The target is a HEAT repeat domain-containing protein from Actinomycetes, possibly just one domain of it.

Target sequence: MEEWRALVAAEREVAQCRAEVNQLPSRVELLAKALSSSSAWDRSAALDFLHLFPEDVPKLLDLLVDLSLSTGWALPAREAIRAARKEIDPSKFARVALKCLSSGEVEDYLRLADVLAEVEAWEALSAVIGKAAESGDPEIREVSRSFTESHGGMLP

Starting design, an 89-residue minibinder: SMSHAEGERRLAGNPRLLEEYKETAQKVDNNKFIQMKTRQKQAKNEAKLRAGEDPEFHRKRKRFLENEMRLLKKRLVRAEERLDEIAAQ

Folding the sequences together gives this model.
Amino acid sequence: MEEWRALVAAEREVAQCRAEVNQLPSRVELLAKALSSSSAWDRSAALDFLHLFPEDVPKLLDLLVDLSLSTGWALPAREAIRAARKEIDPSKFARVALKCLSSGEVEDYLRLADVLAEVEAWEALSAVIGKAAESGDPEIREVSRSFTESHGGMLP
Amino acid sequence: SMSHAEGERRLAGNPRLLEEYKETAQKVDNNKFIQMKTRQKQAKNEAKLRAGEDPEFHRKRKRFLENEMRLLKKRLVRAEERLDEIAAQ
């Protein structure tokens, strides 16, 4: 009983704090700093906030896509992006996704393609598939072949 | 085992090692928090599997989360070993 009352009180306080953050004119800058923070608590709070209030997701897309490739952050970053998917310009999403592949690692292609398919970012996925097909790395070319086989009917 | 505060006290006279110790201790704390959040996602996904909800999707997510935990645990061990190494100097 006492533990339940404490939980309800804490949830009420969090909701009030989120409402106050939502009113801040510097909200986008604060969220960007939190997403980039060395504090896992700050990152988690920002991702939870963006899942509930996805209005700012398009303005933070670079950071969120980057987090979607990170161990431990991939699923919460996907959830935030998915919550705003209809508000994200498909061409911008494609440009952001391609910037995340500069390292040339197979794992980045695999993870990013999975993210884009899950959030149904088909134009961005098509762009990633196209870049993978032109790679000199046969493992990256296989990512292109595999995702074309599994999702080709969805691509624009 | 040595608390992070005790490790920091030992290194007070060596600013370079103290800085590395603090950074590594933060990585340990962050990793433990991320593992806690990841275990919560695993439990939620297991409930979906038991309910028979979209089994192929949740089997794929299960393997994904298992790999995430494996990497997190590996990184934690290395970070804790590094703390011990620094504190032994």

The target's site includes helical residues A40, W41 and S44, the loop at T71 and G72, the helix beginning at W73, and a charged flank with R111, D114 and E118. The binder meets it with its second helix (including positions 30 to 41) and third helix (including positions 60 to 75).

Every structure here, and every gain, loss or tie, is a computational estimate rather than a measurement. Each variant is made from the best design so far and compared with it, and all replacements are in the binder.

## Variant 1: L71K

Binder L71, in the third helix, rests against target T71. Is there any binding penalty from L71K?

Prediction: None, and no bonus either. Lysine keeps the contact, probably through its hydrocarbon stem, but brings a positive charge near target R111. The starting design stays.

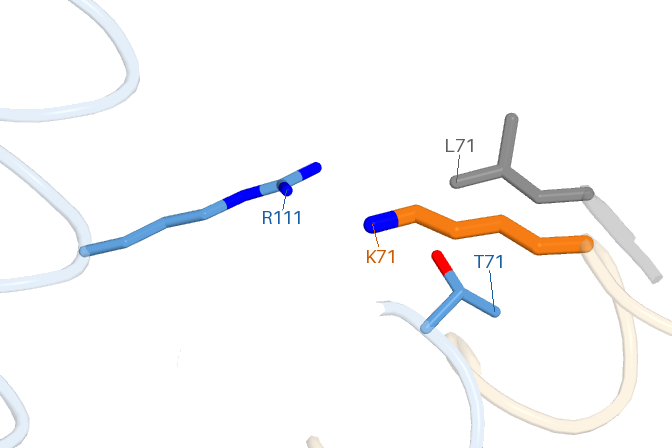
L71K beside target T71 and R111, with the old side chain gray, the new one orange and target residues blue. Here and below, any dashes link polar atoms that lie close in one sampled model; only those that persist from model to model count as bonds in the text.

## Variant 2: K41V + E68S

Binder K41 lies against target L75 and P76. Binder E68 touches target T71, hydrogen-bonds to the G72 backbone and forms a salt bridge with R111. Would K41V + E68S be a stronger or weaker candidate?

Prediction: Weaker, it seems, with no reliable binding arrangement. Both new side chains may be too short to reach the old partners, though their effects cannot be separated.

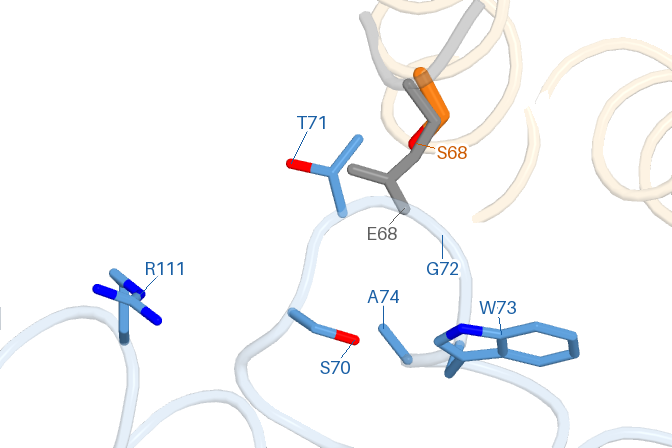
E68S with target residues S70 to A74 and R111.

## Variant 3: F33Y + R61G + L72K

Binder F33 covers target A40, W41 and S44. Binder R61 touches target L75 and pairs with E118, while binder L72 meets target T71. Is F33Y + R61G + L72K affinity-enhancing, affinity-reducing or neutral?

Prediction: Strongly affinity-reducing, and the binder's placement becomes uncertain. Glycine removes a charged side chain and tends to loosen helices, while the other replacements add polarity at packing positions. Any could contribute.

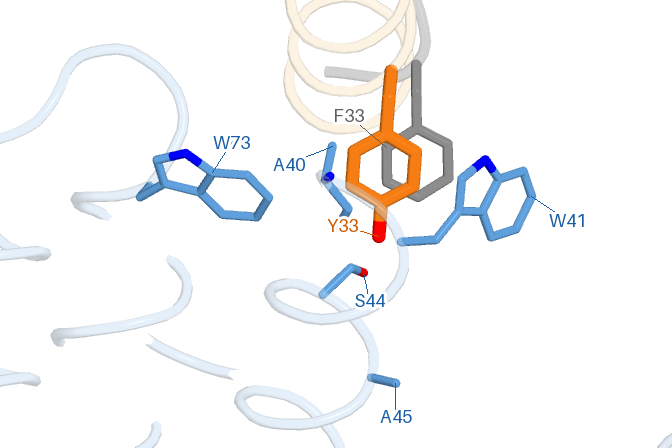
F33Y overlaid on the earlier design's pose, near target A40, W41, S44, A45 and W73.

## Variant 4: R61K

Binder R61 spans target L75 and E118. Does R61K alone carry a binding penalty?

Prediction: Yes, a large one, leaving no dependable model of the complex. Positive charge is evidently not enough. Lysine may fit less well than arginine, with its longer reach and flat tip.

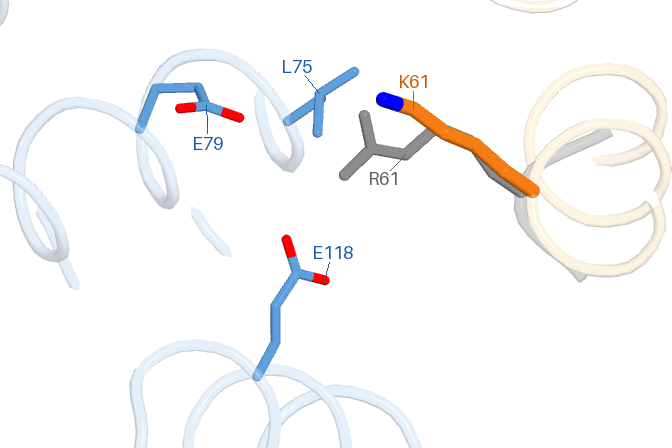
R61K overlaid on the earlier design's pose, near target L75, E79 and E118.

## Variant 5: N30Y + F33M

Binder N30 touches target A40 and hydrogen-bonds to the backbone of S38 and A40. One turn along, binder F33 sits on target A40, W41 and S44. Would N30Y + F33M bind more strongly or more weakly?

Prediction: Much more weakly, and how it would dock is unclear. Tyrosine may be too bulky to reproduce asparagine's hydrogen bonds, and methionine lacks phenylalanine's flat ring. Neither is tested alone.

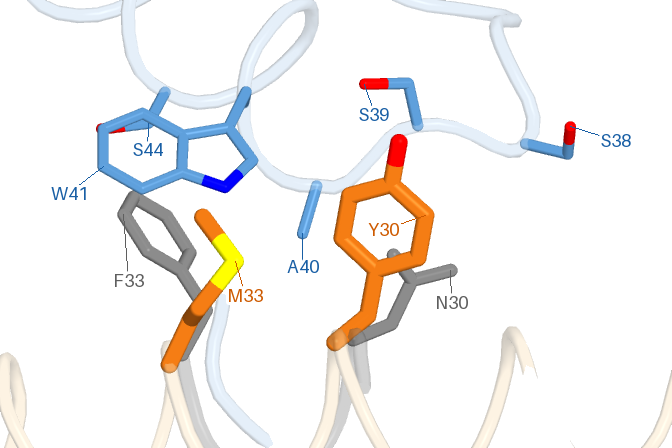
N30Y + F33M overlaid on the earlier design's pose, near target S38 to W41 and S44.

## Variant 6: Q26E

Binder Q26, in the second helix, only grazes target S38. Does Q26E enhance affinity, reduce it or leave it alone?

Prediction: It is neutral. Glutamate gains a hydrogen bond to target S38, but at the interface's edge, water probably offers an equally good partner. Q26 stays.

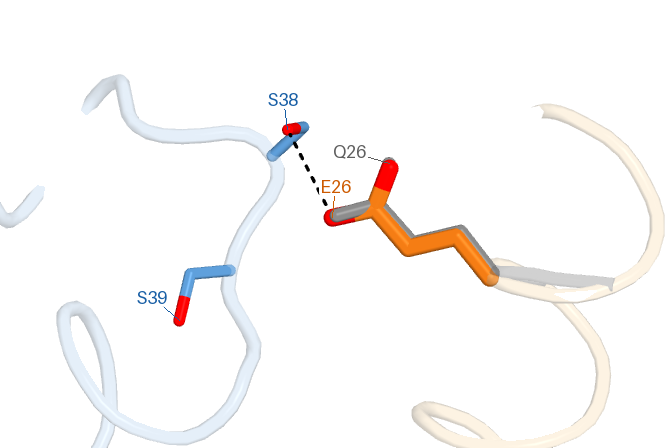
Q26E beside target S38 and S39.

## Variant 7: I34L + R75M

Binder I34 contacts target A40, G72 and W73. Binder R75 lies against target T71 and hydrogen-bonds to it. Any binding penalty from I34L + R75M?

Prediction: None; it's a bonus. Leucine keeps target G72 and W73 but leaves A40, and methionine touches target T71 without the hydrogen bond. These losses do not explain the gain, although leucine does suit helices better than isoleucine. Both replacements are carried forward.

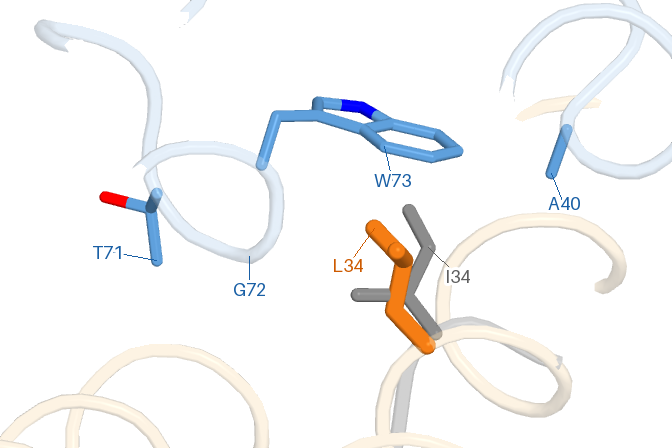
I34L among target A40, T71, G72 and W73.

## Variant 8: L34P + F57Y

Binder L34 nestles against target G72 and W73, and binder F57, in the third helix, leans on target E118. Is L34P + F57Y a stronger or weaker candidate?

Prediction: Far weaker, it seems, with no convincing placement. Proline disrupts a helix's backbone hydrogen bonding and is the likelier cause, though tyrosine's added hydroxyl cannot be cleared.

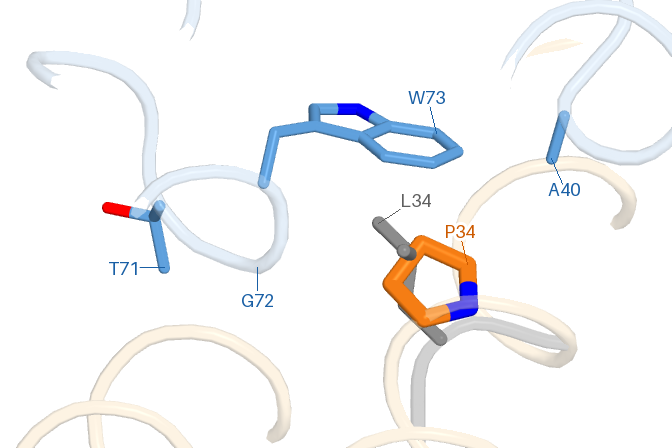
L34P overlaid on the earlier design's pose, near target A40, T71, G72 and W73.

## Variant 9: F33L + R61K + L65E

Binder F33 covers the target's W41 patch, binder R61 reaches target L75 and E118, and binder L65 brushes target L75. How does F33L + R61K + L65E classify: enhancing, reducing or neutral?

Prediction: Sharply affinity-reducing, with the docking unresolved. R61K has a similar effect alone, so this says little about the other two replacements.

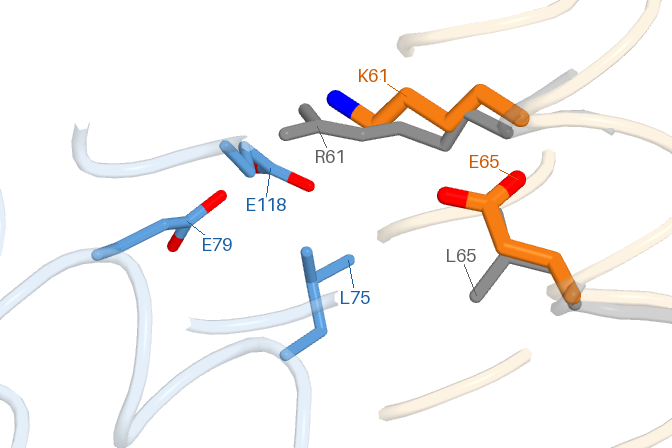
R61K + L65E overlaid on the earlier design's pose, near target L75, E79 and E118.

## Variant 10: F33M + F64S + M75K

Binder F33 rests on target A40, W41 and S44, binder F64 on target A74, and binder M75 on target T71. Does F33M + F64S + M75K cost any binding?

Prediction: Yes, a great deal, and no trustworthy arrangement emerges. Removing two aromatic rings plausibly strips away nonpolar packing, but no single replacement can be blamed.

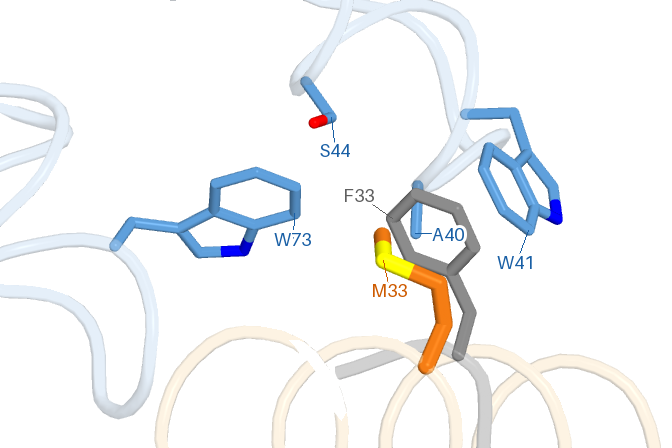
F33M with target A40, W41, S44 and W73.

## Variant 11: L34V + E68S + L71R

Binder L34 meets target G72 and W73. Binder E68 and L71 both touch target T71, and E68 also bonds to the G72 backbone. Would L34V + E68S + L71R strengthen or weaken binding?

Prediction: Weaken it greatly, leaving the binder's position in doubt. Two side chains facing the same target loop shrink together, which may loosen the fit. Arginine's share is unknown.

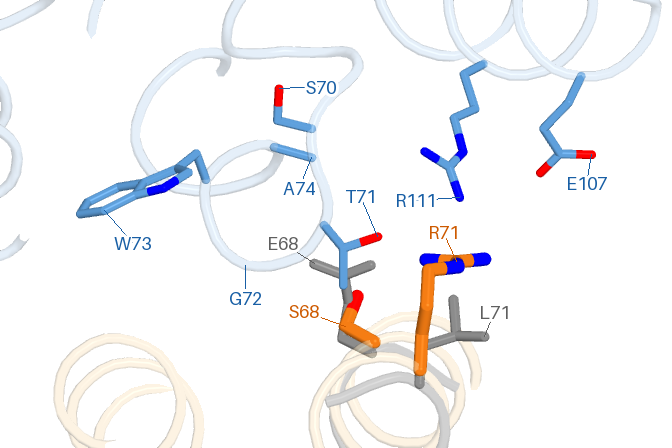
E68S + L71R overlaid on the earlier design's pose, near target S70 to A74, E107 and R111.

## Variant 12: L71Y

Binder L71 sits against target T71. Is L71Y affinity-enhancing, affinity-reducing or neutral?

Prediction: Affinity-reducing. Tyrosine only skims target T71, E107 and R111, and binder F57 loses contact with target E118. The rigid ring may settle poorly here and shift the helix.

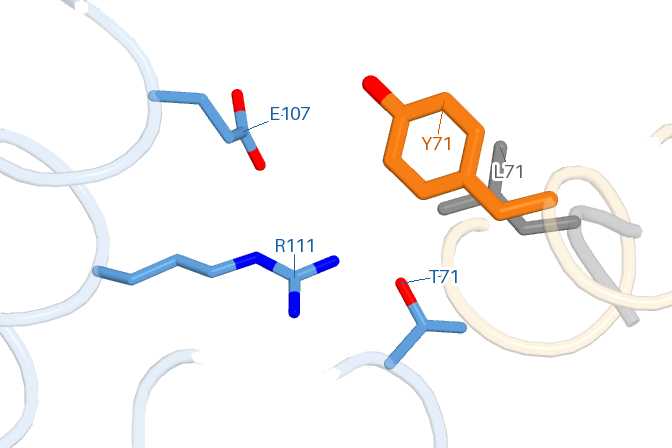
L71Y near target T71, E107 and R111.

## Variant 13: L71K

Binder L71 still contacts target T71, now in a design containing I34L + R75M. Any binding penalty from L71K in this setting?

Prediction: None, but no benefit. Lysine again preserves the contact, suggesting that a flexible stem can stand in for leucine. L71 stays.

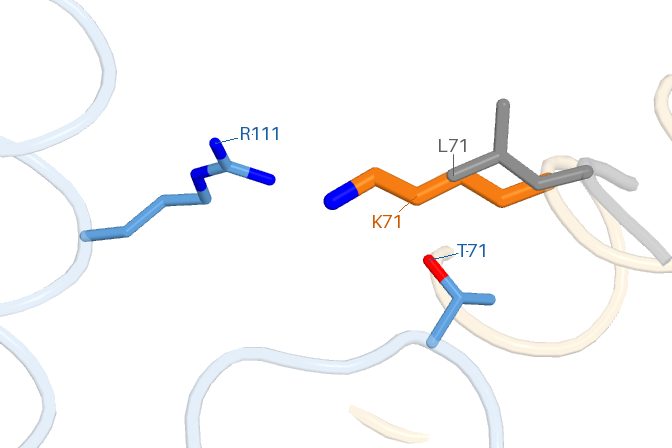
L71K beside target T71 and R111.

## Variant 14: K60R + R61L + E68D

Binder K60 forms a salt bridge with target D114, and binder R61 forms one with target E118 while touching L75. Binder E68 engages target T71 and G72. Is K60R + R61L + E68D a stronger or weaker candidate?

Prediction: Weaker, it seems. R60 keeps the bridge to target D114, while L61 holds target L75 but loses E118. D68 keeps the backbone bond and pairs with target R111, but leaves T71. Either loss could matter. Since this variant still docks without a charge at 61, a lost bridge probably cannot fully explain R61K.

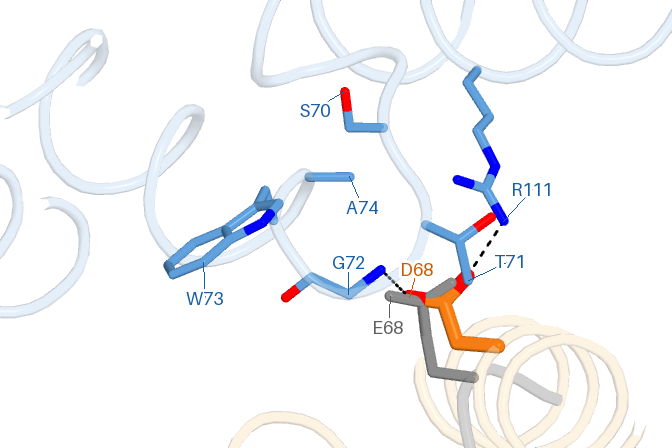
E68D with target S70 to A74 and R111.

## Variant 15: L34M

Binder L34 fits against target G72 and W73. Does L34M raise affinity, lower it or make no difference?

Prediction: It lowers affinity sharply, and the complex cannot be modelled with confidence. Both residues are nonpolar, so shape probably matters: branched leucine and isoleucine may fill this spot better than flexible methionine.

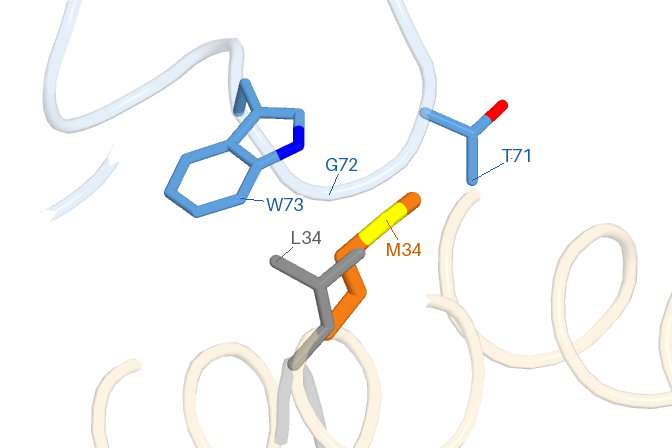
L34M near target T71, G72 and W73.

## Variant 16: K41R

Binder K41, in the second helix, lies across target L75 and P76. Is there a binding penalty from K41R?

Prediction: None; binding improves. Arginine gives up target L75, keeps P76 and hydrogen-bonds to the G72 backbone. Its longer reach and extra hydrogen-bond donors may explain the gain. K41R is carried forward.

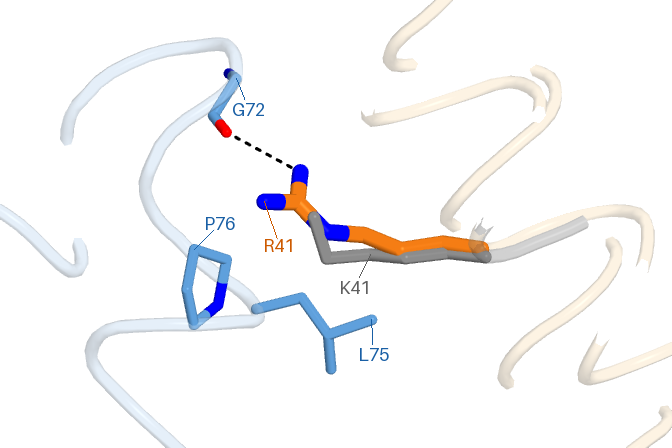
K41R with target G72, L75 and P76.

## Variant 17: L65E + L71K + Q89S

Binder L65 makes glancing contact with target L75, and binder L71 rests on target T71. Binder Q89, at the chain's end, has no lasting contact. Would L65E + L71K + Q89S be stronger or weaker?

Prediction: Stronger, it seems. E65 settles against target L75, K71 keeps target T71 and gains a salt bridge with E107, and S89 remains free. Against that, binder K71 and R61 lie near the like charges of target R111 and R78, respectively, and binder R41 loses its backbone bond. The new contacts may outweigh these costs, but L71K alone was neutral in earlier settings, so credit belongs to the set. All three are carried forward.

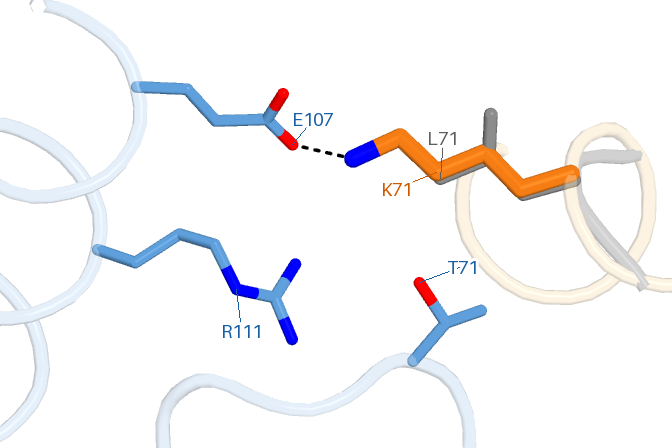
L71K with target T71, E107 and R111.

## What the target wants

The best design overall carries I34L + K41R + L65E + L71K + R75M + Q89S. It has a confidently modelled interface and is predicted to bind far better than the start.

Final sequence: SMSHAEGERRLAGNPRLLEEYKETAQKVDNNKFLQMKTRQRQAKNEAKLRAGEDPEFHRKRKRFEENEMRKLKKMLVRAEERLDEIAAS

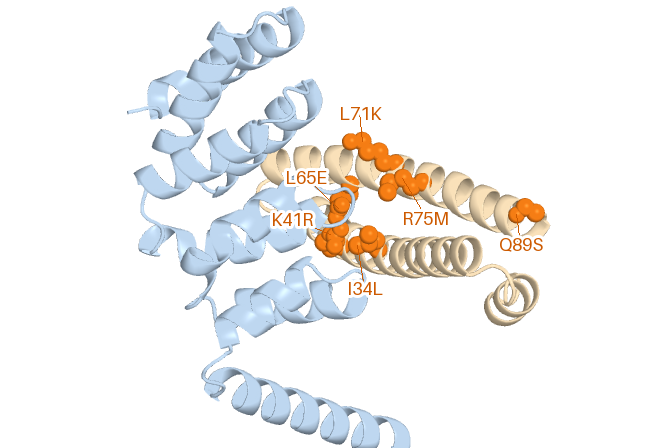
The final complex, with the target pale blue, the binder pale orange and side chains that differ from the start as orange spheres.

On the binder's second helix, the predictions favor leucine at 34 against target G72 and W73, and arginine at 41 against target P76. They also support keeping N30 for the target backbone at S38 and A40, and F33 for the W41 patch, although these two were only changed in combinations.

On the third helix, they favor arginine at 61, which finally touches target L75 and pairs with both E79 and E118. The best design also keeps a positive charge at 60 for target D114, an aromatic ring at 64 against target A74, L75 and R78, and glutamate at 68 for target G72 and R111. Binder E65 rests on target L75, while binder K71, L72 and M75 surround target T71 with flexible or nonpolar side chains.

The clearest replacements to avoid, each predicted to weaken binding alone, are R61K, L34M and L71Y. Combinations that put proline at 34, shorten E68 or replace F33 also fare poorly. Here the predictions appear to depend on side-chain shape and reach, so matching charge or hydrophobicity does not make a replacement safe.